Interviewer: The target is a DUF1579 domain-containing protein from an Acidobacteriota bacterium: MNTAGGNDMKSRLFGTLVILVAAAASAQSADKLKDLQPFVGTWTCSGMAFASPMGPEHPTRATATAKWSLNKKWLEVHYTEMTNSKNPHPYDVVAYWGYDDESKKLIAGTFDNMGGYATQDSPGWDGDKLVFSGPSHGGGMTMQGRDVFTRKGAKQFTHNFETPDKSGFWQKTDEEICRR

The starting minibinder is: NVPDPISREMFQYMTYLQMKIDEYEARKANGEDDDGEDDEEEKEFVKQARKDLKKFKKMAKEYNEALAQ

This is the structural model for those sequences.
């Protein structure tokens, strides 16, 4: 009876498989954070805030700047609205987009000049769309929502903020095109 | 009676109004000076801000309750 050779082969094969799986997972997580590179730069954004109980729809304009920060672990995005007669309270928002190795998701924290903040996550790019979802907080209130970015080539993307309606369908509340 | 979705701009404005009310109340609680005409304009702004915020908070509450169903 010869049983010694079989045990050695099974043990070595198992160890090799485990190593390959770990390497593949690590490469995938690095790619997700690096996949934010297309946002780097300075963008001019123009769009429309849709009608709401606050008032009728109106045009919007903003500048967005994105750069790698904190040892390239976070993409710092700074979005500044322009003042006009129909938007007298322009928002100034800083966000940090990163990657969480445990959940394997992109994550975001946002902080604005009204004292509001948001925490969001994203599964990453799905085709040309990148969606960050999560709660926004401010004034003792919480709102669920998502930011949908759609890539339109190397120098353009669109962005919408969406909230669910009563039936659970996502509804756009604004739309903008950002160009560099 | 289906409430409209809360827009980001509406939520940001509600946050702004609460900030302005809090700042006003903090100044008054600290006994900081009033300049007559400017104080009257600020009082009227805050009065209107409280009305608007109450209305928007009611809409947001109804919206959140509808989502929970």
């Amino acid at each position: 009876m010869n049983t010694a050779g079989g045990n050695d082969m099974k043990s070595r094969l198992f160890g090799t498989l485990v190593i390959l799986v770990a390497a593949a997972a690590s490469a995938q997580s690095a790619d997700k954070l690096k996949d934010l590179q297309p946002f780097v730069g300075t963008w001019t954004c123009s769009g429309m805030a849709f009608a709401s109980p606050m008032g009728p729809e109106h045009p919007t304009r903003a500048t967005a700047t994105a750069k790698w920060s904190l040892n390239k672990k976070w993409l710092e995005v700074h979005y500044t609205e322009m003042t006009n007669s129909k938007n007298p309270h322009p928002y100034d928002v800083v966000a940090y987009w990163g990657y969480d190795d445990e959940s394997k998701k992109l994550i975001a924290g946002t902080f604005d000049n009204m004292g509001g903040y948001a925490t969001q996550d994203s599964p990453g790019w799905d085709g040309d769309k990148l969606v960050f979802s999560g709660p926004s907080h401010g004034g003792g209130m919480t709102m669920q929502g998502r930011d949908v970015f759609t890539r339109k080539g190397a120098k353009q993307f669109t962005h919408n903020f969406e909230t669910p309606d009563k039936s659970g369908f996502w509804q756009k509340t604004d739309e903008e095109i950002c160009r560099r | 009676n289906v409430p409209d979705p809360i827009s980001r701009e509406m939520f940001q404005y509600m946050t702004y109004l609460q900030m302005k009310i809090d700042e006003y109340e903090a100044r008054k609680a600290n006994g900081e000076d009033d300049d007559g005409e400017d104080d009257e304009e600020e009082k009227e702004f805050v009065k209107q801000a409280r009305k608007d915020l109450k209305k928007f908070k009611k809409m947001a509450k109804e919206y959140n309750e509808a989502l929970a169903q």

Designer: All structures and outcomes here are model predictions, untested by experiment.

Interviewer: What happens when the binder takes V to T at position 2, E to G at position 9 and M to Q at position 59?

Designer: V2 touches target K166, E9 meets M54 and hydrogen-bonds to H58, and M59 rests on P53. The predicted effect is negative. No reliable bound structure emerges, so the cause is unclear.

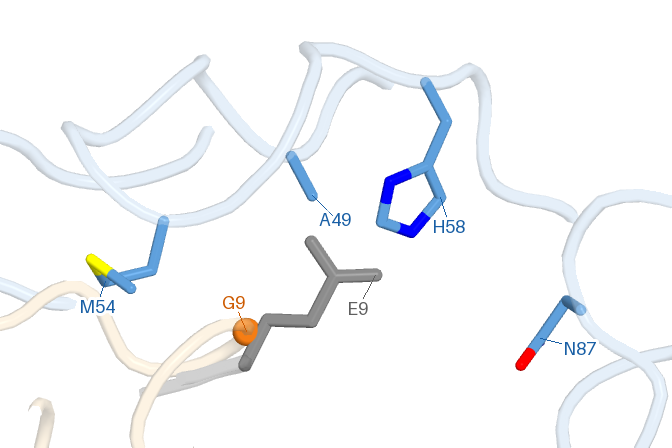
E to G at binder position 9 near target M54 and H58, with the old side chain gray, the new orange and target residues blue. Only one of the repeated predictions is pictured each time, with dashes for its possible hydrogen bonds; the text counts only contacts that most of the models share.

Interviewer: And R to K at position 8 alone?

Designer: R8 forms a salt bridge with target D147 and lies against F161. This candidate scores below the parent sequence, with no dependable placement. Lysine keeps the charge, so arginine's flat end may matter against F161.

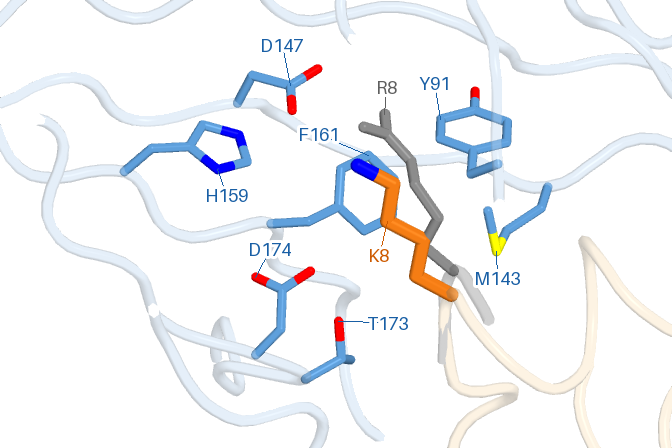
R to K at position 8, near target D147 and F161.

Interviewer: What about E to G at position 9, F to L at position 11 and M to K at position 14?

Designer: E9 bonds to target H58, F11 covers the strand from S136 to G138 along with M141, T142 and M143, and M14 touches M141. The combination is predicted to diminish binding sharply. The pose is uncertain, though losing nonpolar surface and putting glycine in a helix could both contribute.

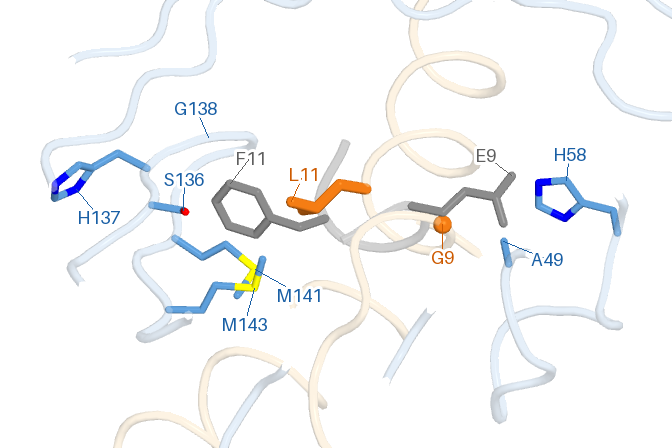
F to L at position 11 and E to G at position 9, near target H58, M141 and M143.

Interviewer: Y to R at position 13, M to P at position 14 and A to I at position 66?

Designer: Y13 contacts target M54 and Y91, M14 meets M141, and A66 touches K166. These mutations are expected to hurt, and give no trustworthy complex. Proline may disrupt the first helix, but its effect isn't isolated.

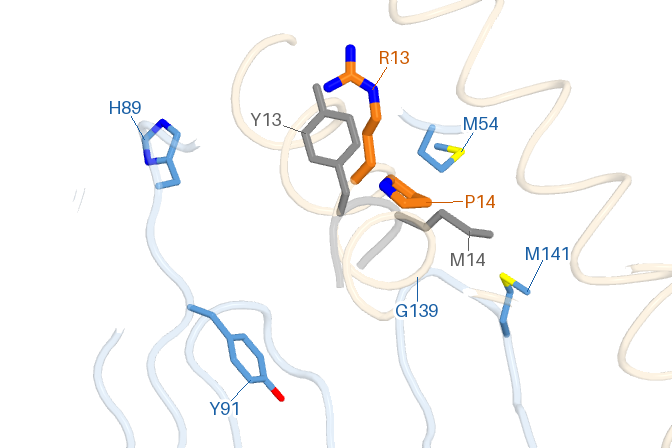
Y to R at position 13 and M to P at position 14, near target M54, Y91 and M141.

Interviewer: How about R to H at position 8, F to H at position 11 and Y to F at position 63?

Designer: R8 pairs with target D147, F11 covers the patch around M141, and Y63 hydrogen-bonds to the P164 backbone. The candidate scores level with the parent sequence, which stays. H8 loses the salt bridge but keeps F161, H11 retains most of the patch and bonds to the G138 backbone, and F63 shifts to D165 and K166. Flat rings may be adequate substitutes at 8 and 11.

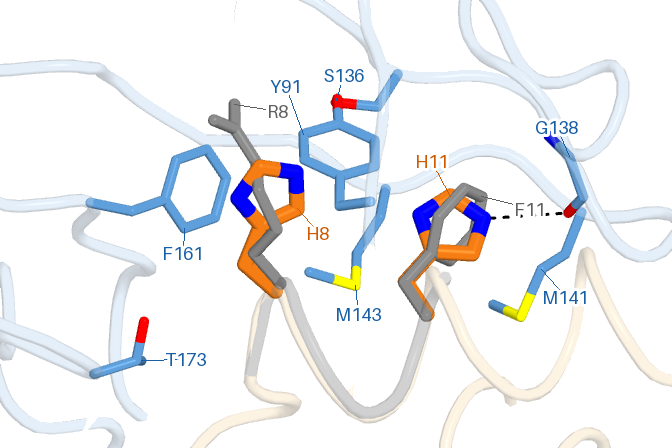
F to H at position 11 and R to H at position 8, near target G138, M141 and F161.

Interviewer: What does P to V at position 5 do?

Designer: P5, in the binder's opening loop, touches target Q171. The predicted effect is strongly positive, and this becomes the parent sequence. V5 keeps Q171 and adds D165 and T173. Its branched side chain and freer backbone probably let the loop settle more closely against the target.

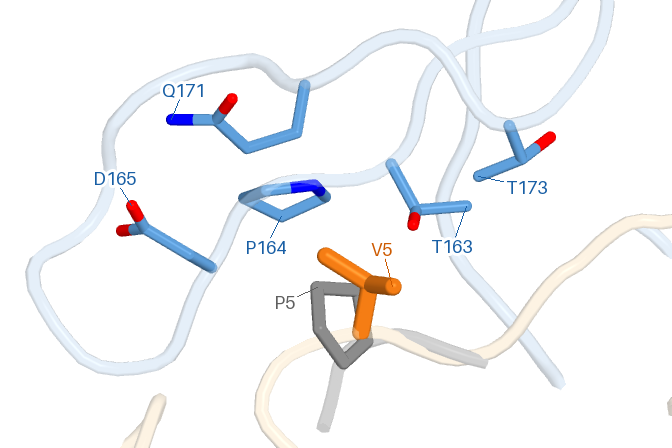
P to V at position 5, near target D165, Q171 and T173.

Interviewer: On that background, F to L at position 11, Y to Q at position 16 and Y to F at position 63?

Designer: F11 spans the target's patch from S136 to M143, Y16 lies on H89 and M114, and Y63 bonds to P164. Together they are expected to hurt. L11 reaches only G138 and M141, Q16 loses H89, and F63 lacks the hydrogen bond. Reduced aromatic coverage at 11 and 16 is a plausible cause.

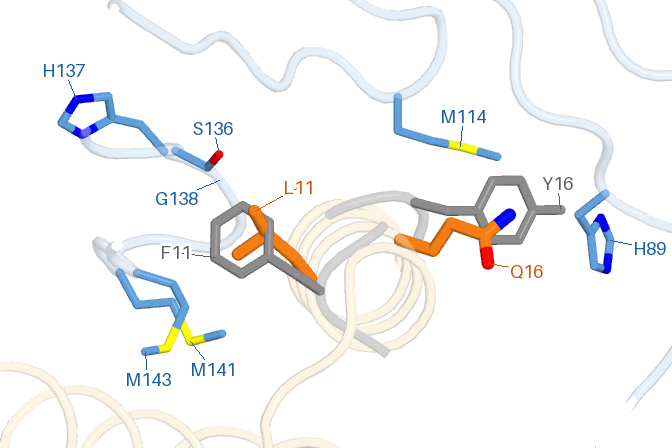
F to L at position 11 and Y to Q at position 16, near target H89, M114 and M141.

Interviewer: D to E at position 4, E to W at position 9 and Y to D at position 63?

Designer: D4 has a salt bridge to target K166, E9 contacts M54 and H58, and Y63 rests on P164. This scores below the parent sequence. E4 loses the bridge, W9 touches H58 without a hydrogen bond, and D63 only grazes P164. The losses may add up.

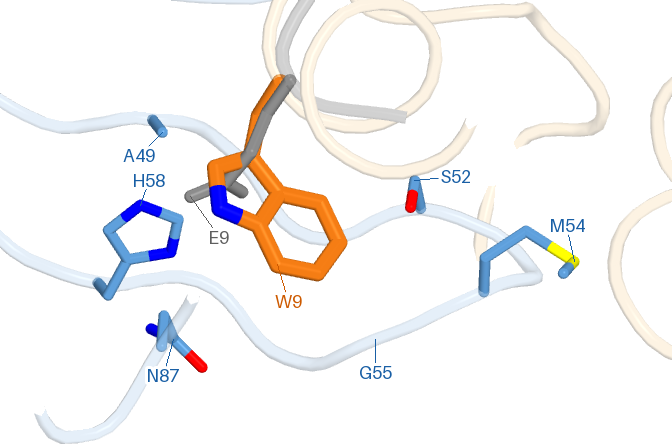
E to W at position 9, near target M54 and H58.

Interviewer: And just Y to W at position 16?

Designer: Y16 sits against target H89 and M114. The predicted effect is neutral, so it isn't kept. W16 meets the same residues, suggesting the larger ring finds little extra to grip.

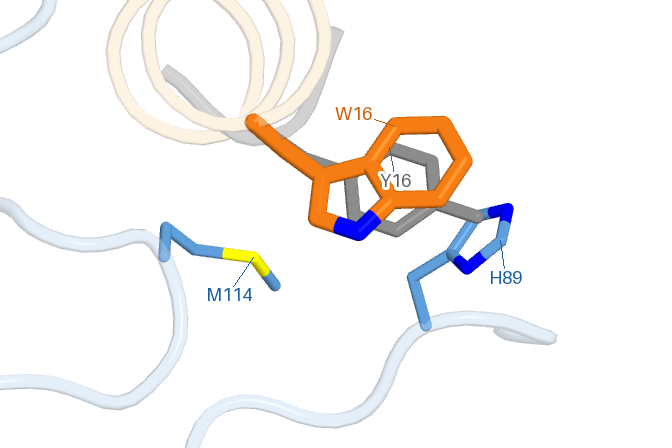
Y to W at position 16, beside target H89 and M114.

Interviewer: E to D at position 9, M to I at position 10 and F to L at position 11?

Designer: E9 bonds to target H58, M10 lies on P53 and M54, and F11 covers the M141 patch. Predicted binding drops steeply. The shorter D9 loses H58, I10 trades P53 for M143, and L11 keeps most of the patch except T142. These conservative mutations may jointly spoil the helix's fit, though the contacts don't fully explain so large a drop.

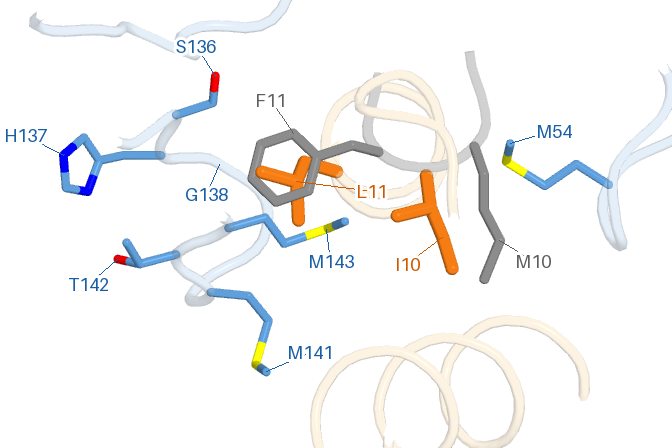
F to L at position 11 and M to I at position 10, near target M54, M141 and M143.

Interviewer: What about E to S at position 9, F to I at position 56 and N to F at position 64?

Designer: E9 contacts target H58 and M54, F56 touches M54, and N64 skims T142. The score is essentially unchanged, and the parent sequence stands. S9 hardly reaches H58, I56 keeps M54, and F64 gains M141 and M143. Either the H58 bond is dispensable or the new packing offsets its loss.

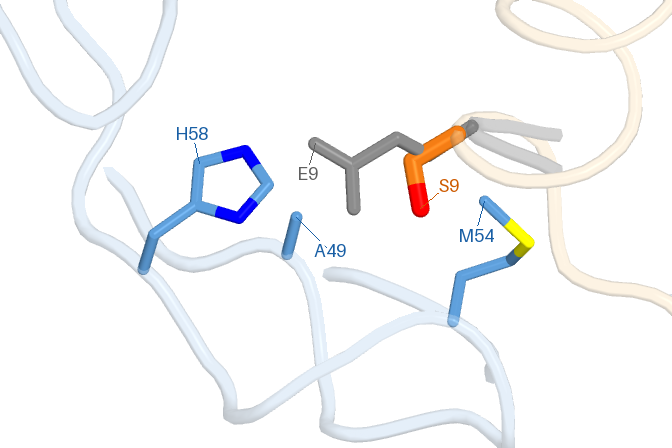
E to S at position 9, near target M54 and H58.

Interviewer: E to D at position 9, Y to K at position 16 and Q to P at position 18?

Designer: E9 bonds to target H58, Y16 covers H89 and M114, and Q18 touches G139. The predicted effect is strongly negative, with no credible pose. A helix-breaking proline and a lost ring are both suspects.

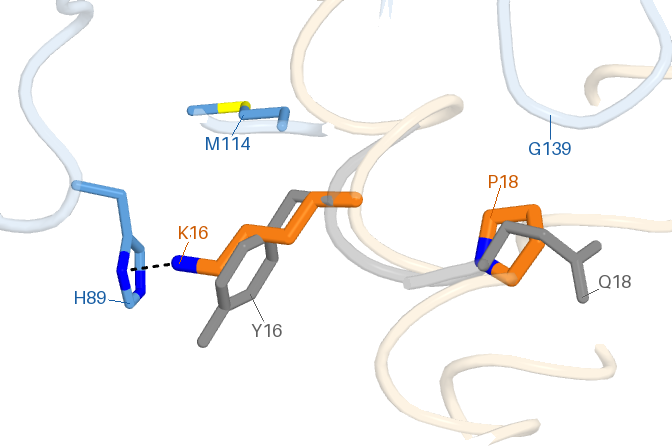
Y to K at position 16 and Q to P at position 18, near target H89, M114 and G139.

Interviewer: I to L at position 6?

Designer: I6 leans on target M143 and makes a backbone hydrogen bond to T163. The mutation is expected neither to help nor to hurt, and is set aside. L6 preserves both interactions, so the exact branching seems unimportant.

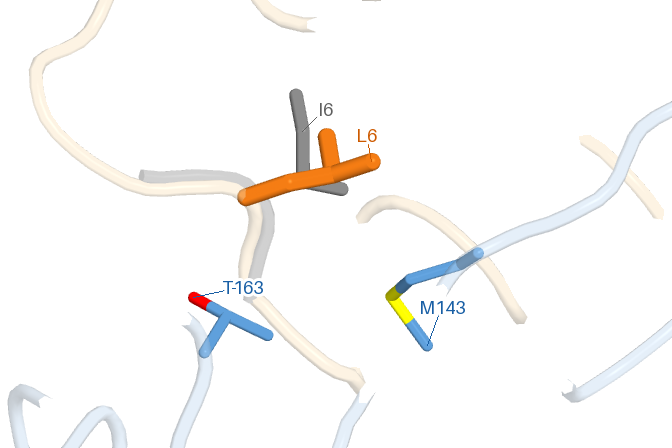
I to L at position 6, beside target M143 and T163.

Interviewer: And F to R at position 11?

Designer: F11 lies across target S136 to G138 and M141 to M143. Arginine is predicted to diminish binding. R11 hydrogen-bonds to S136 but loses H137 and T142, while binder I6 loses its bond to T163. A long, charged side chain probably suits this methionine-lined surface less than a ring does.

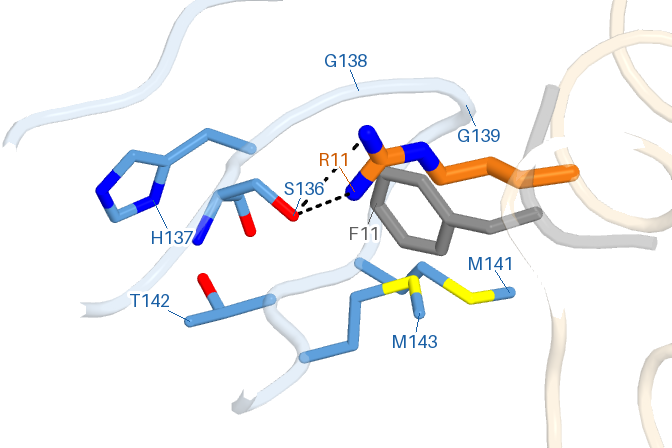
F to R at position 11, near target S136, M141 and M143.

Interviewer: Y to W at position 16, F to L at position 56 and A to F at position 60?

Designer: Y16 meets target H89 and M114, F56 touches M54, and A60 has no lasting contact. The candidate scores above the parent sequence and replaces it. W16 keeps the same partners, L56 only brushes M54, and F60 reaches from the second helix onto M141 and M143. Since W16 was neutral alone, F60's nonpolar packing is a plausible explanation, but it isn't tested separately.

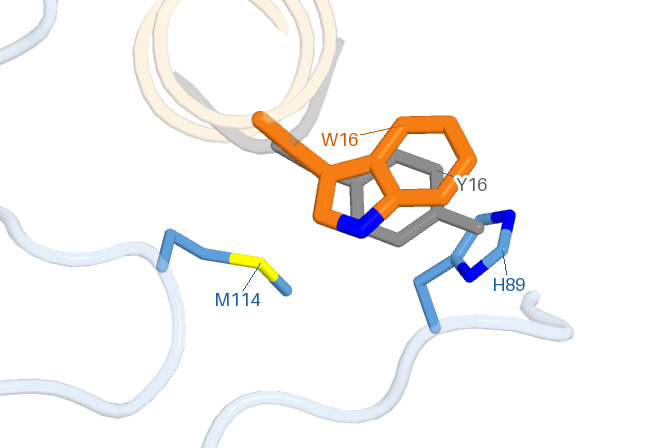
Y to W at position 16, beside target H89 and M114.

Interviewer: W to F at position 16, G to D at position 36 and L to R at position 67?

Designer: W16 lies on target H89 and M114, G36 is in a loop with no stable contact, and L67 touches P164. Predicted binding holds steady, so none is carried forward. F16 keeps its partners, D36 stays clear of the target, and R67 adds D165 and K166 without evident benefit. Position 16 seems to accept various aromatic rings.

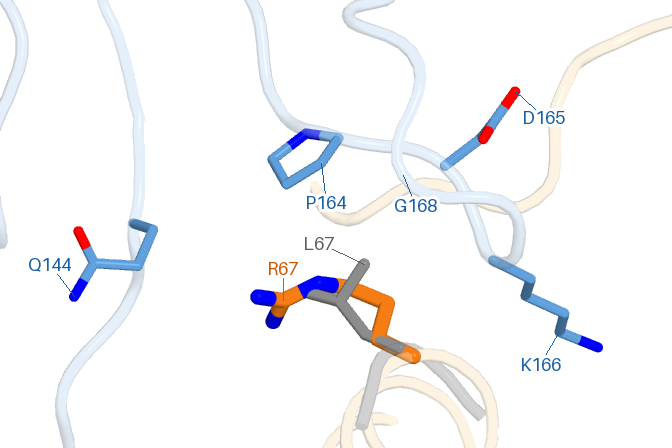
L to R at position 67, near target P164, D165 and K166.

Interviewer: I to P at position 6, D to E at position 39 and K to Q at position 57?

Designer: I6 contacts target M143 and T163, D39 has no steady partner, and K57 rests on M141. These are predicted to boost binding, and all are kept. P6 retains both interactions, E39 remains off the interface, and Q57 adds a hydrogen bond to the G139 backbone. That bond or a stiffer opening loop could explain the gain; the candidate doesn't separate them.

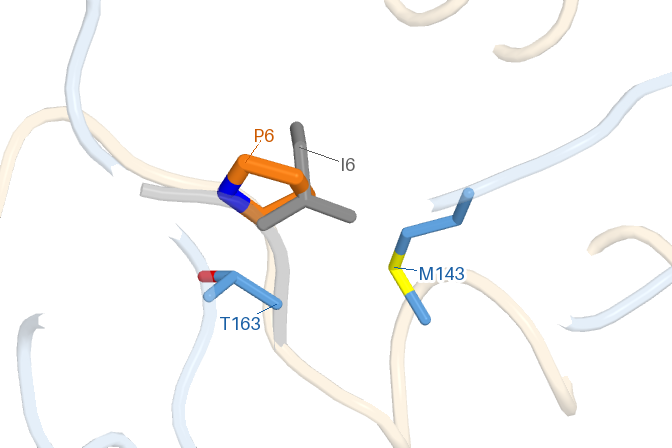
I to P at position 6, beside target M143 and T163.

Interviewer: Which design is best overall?

Designer: That one, carrying V5, P6, W16, E39, L56, Q57 and F60. It scores far above the start, with a confidently modelled interface: NVPDVPSREMFQYMTWLQMKIDEYEARKANGEDDDGEDEEEEKEFVKQARKDLKKLQKMFKEYNEALAQ

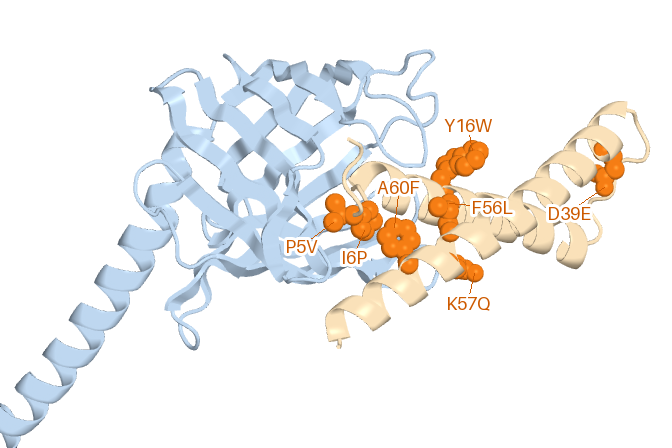
The final complex, with the target pale blue, the binder pale orange and side chains that differ from the start as orange spheres.

Interviewer: What does this target want from a binder?

Designer: The predictions favor an opening loop and first helix fitted closely to the target, backed by the second helix. Valine at binder position 5, against target D165 and Q171, is the clearest single gain. Position 6 accepts isoleucine, leucine or proline against M143, keeping a backbone bond to T163.

They also favor flat side chains: arginine at 8 by target D147 and F161, phenylalanine at 11 over S136 to M143, and an aromatic at 16 against H89 and M114. Histidine at 8 and 11 is tolerated in combination. Phenylalanine at 60 on the target's methionines and glutamine at 57 by G139 look useful, though each arrives with other mutations.

Lysine at 8 and arginine at 11 are each expected to hurt alone. Leucine at 11, glycine or aspartate at 9, nonaromatic residues at 16 and proline within the first helix appear only in combinations that score lower, so they merit caution without individual blame.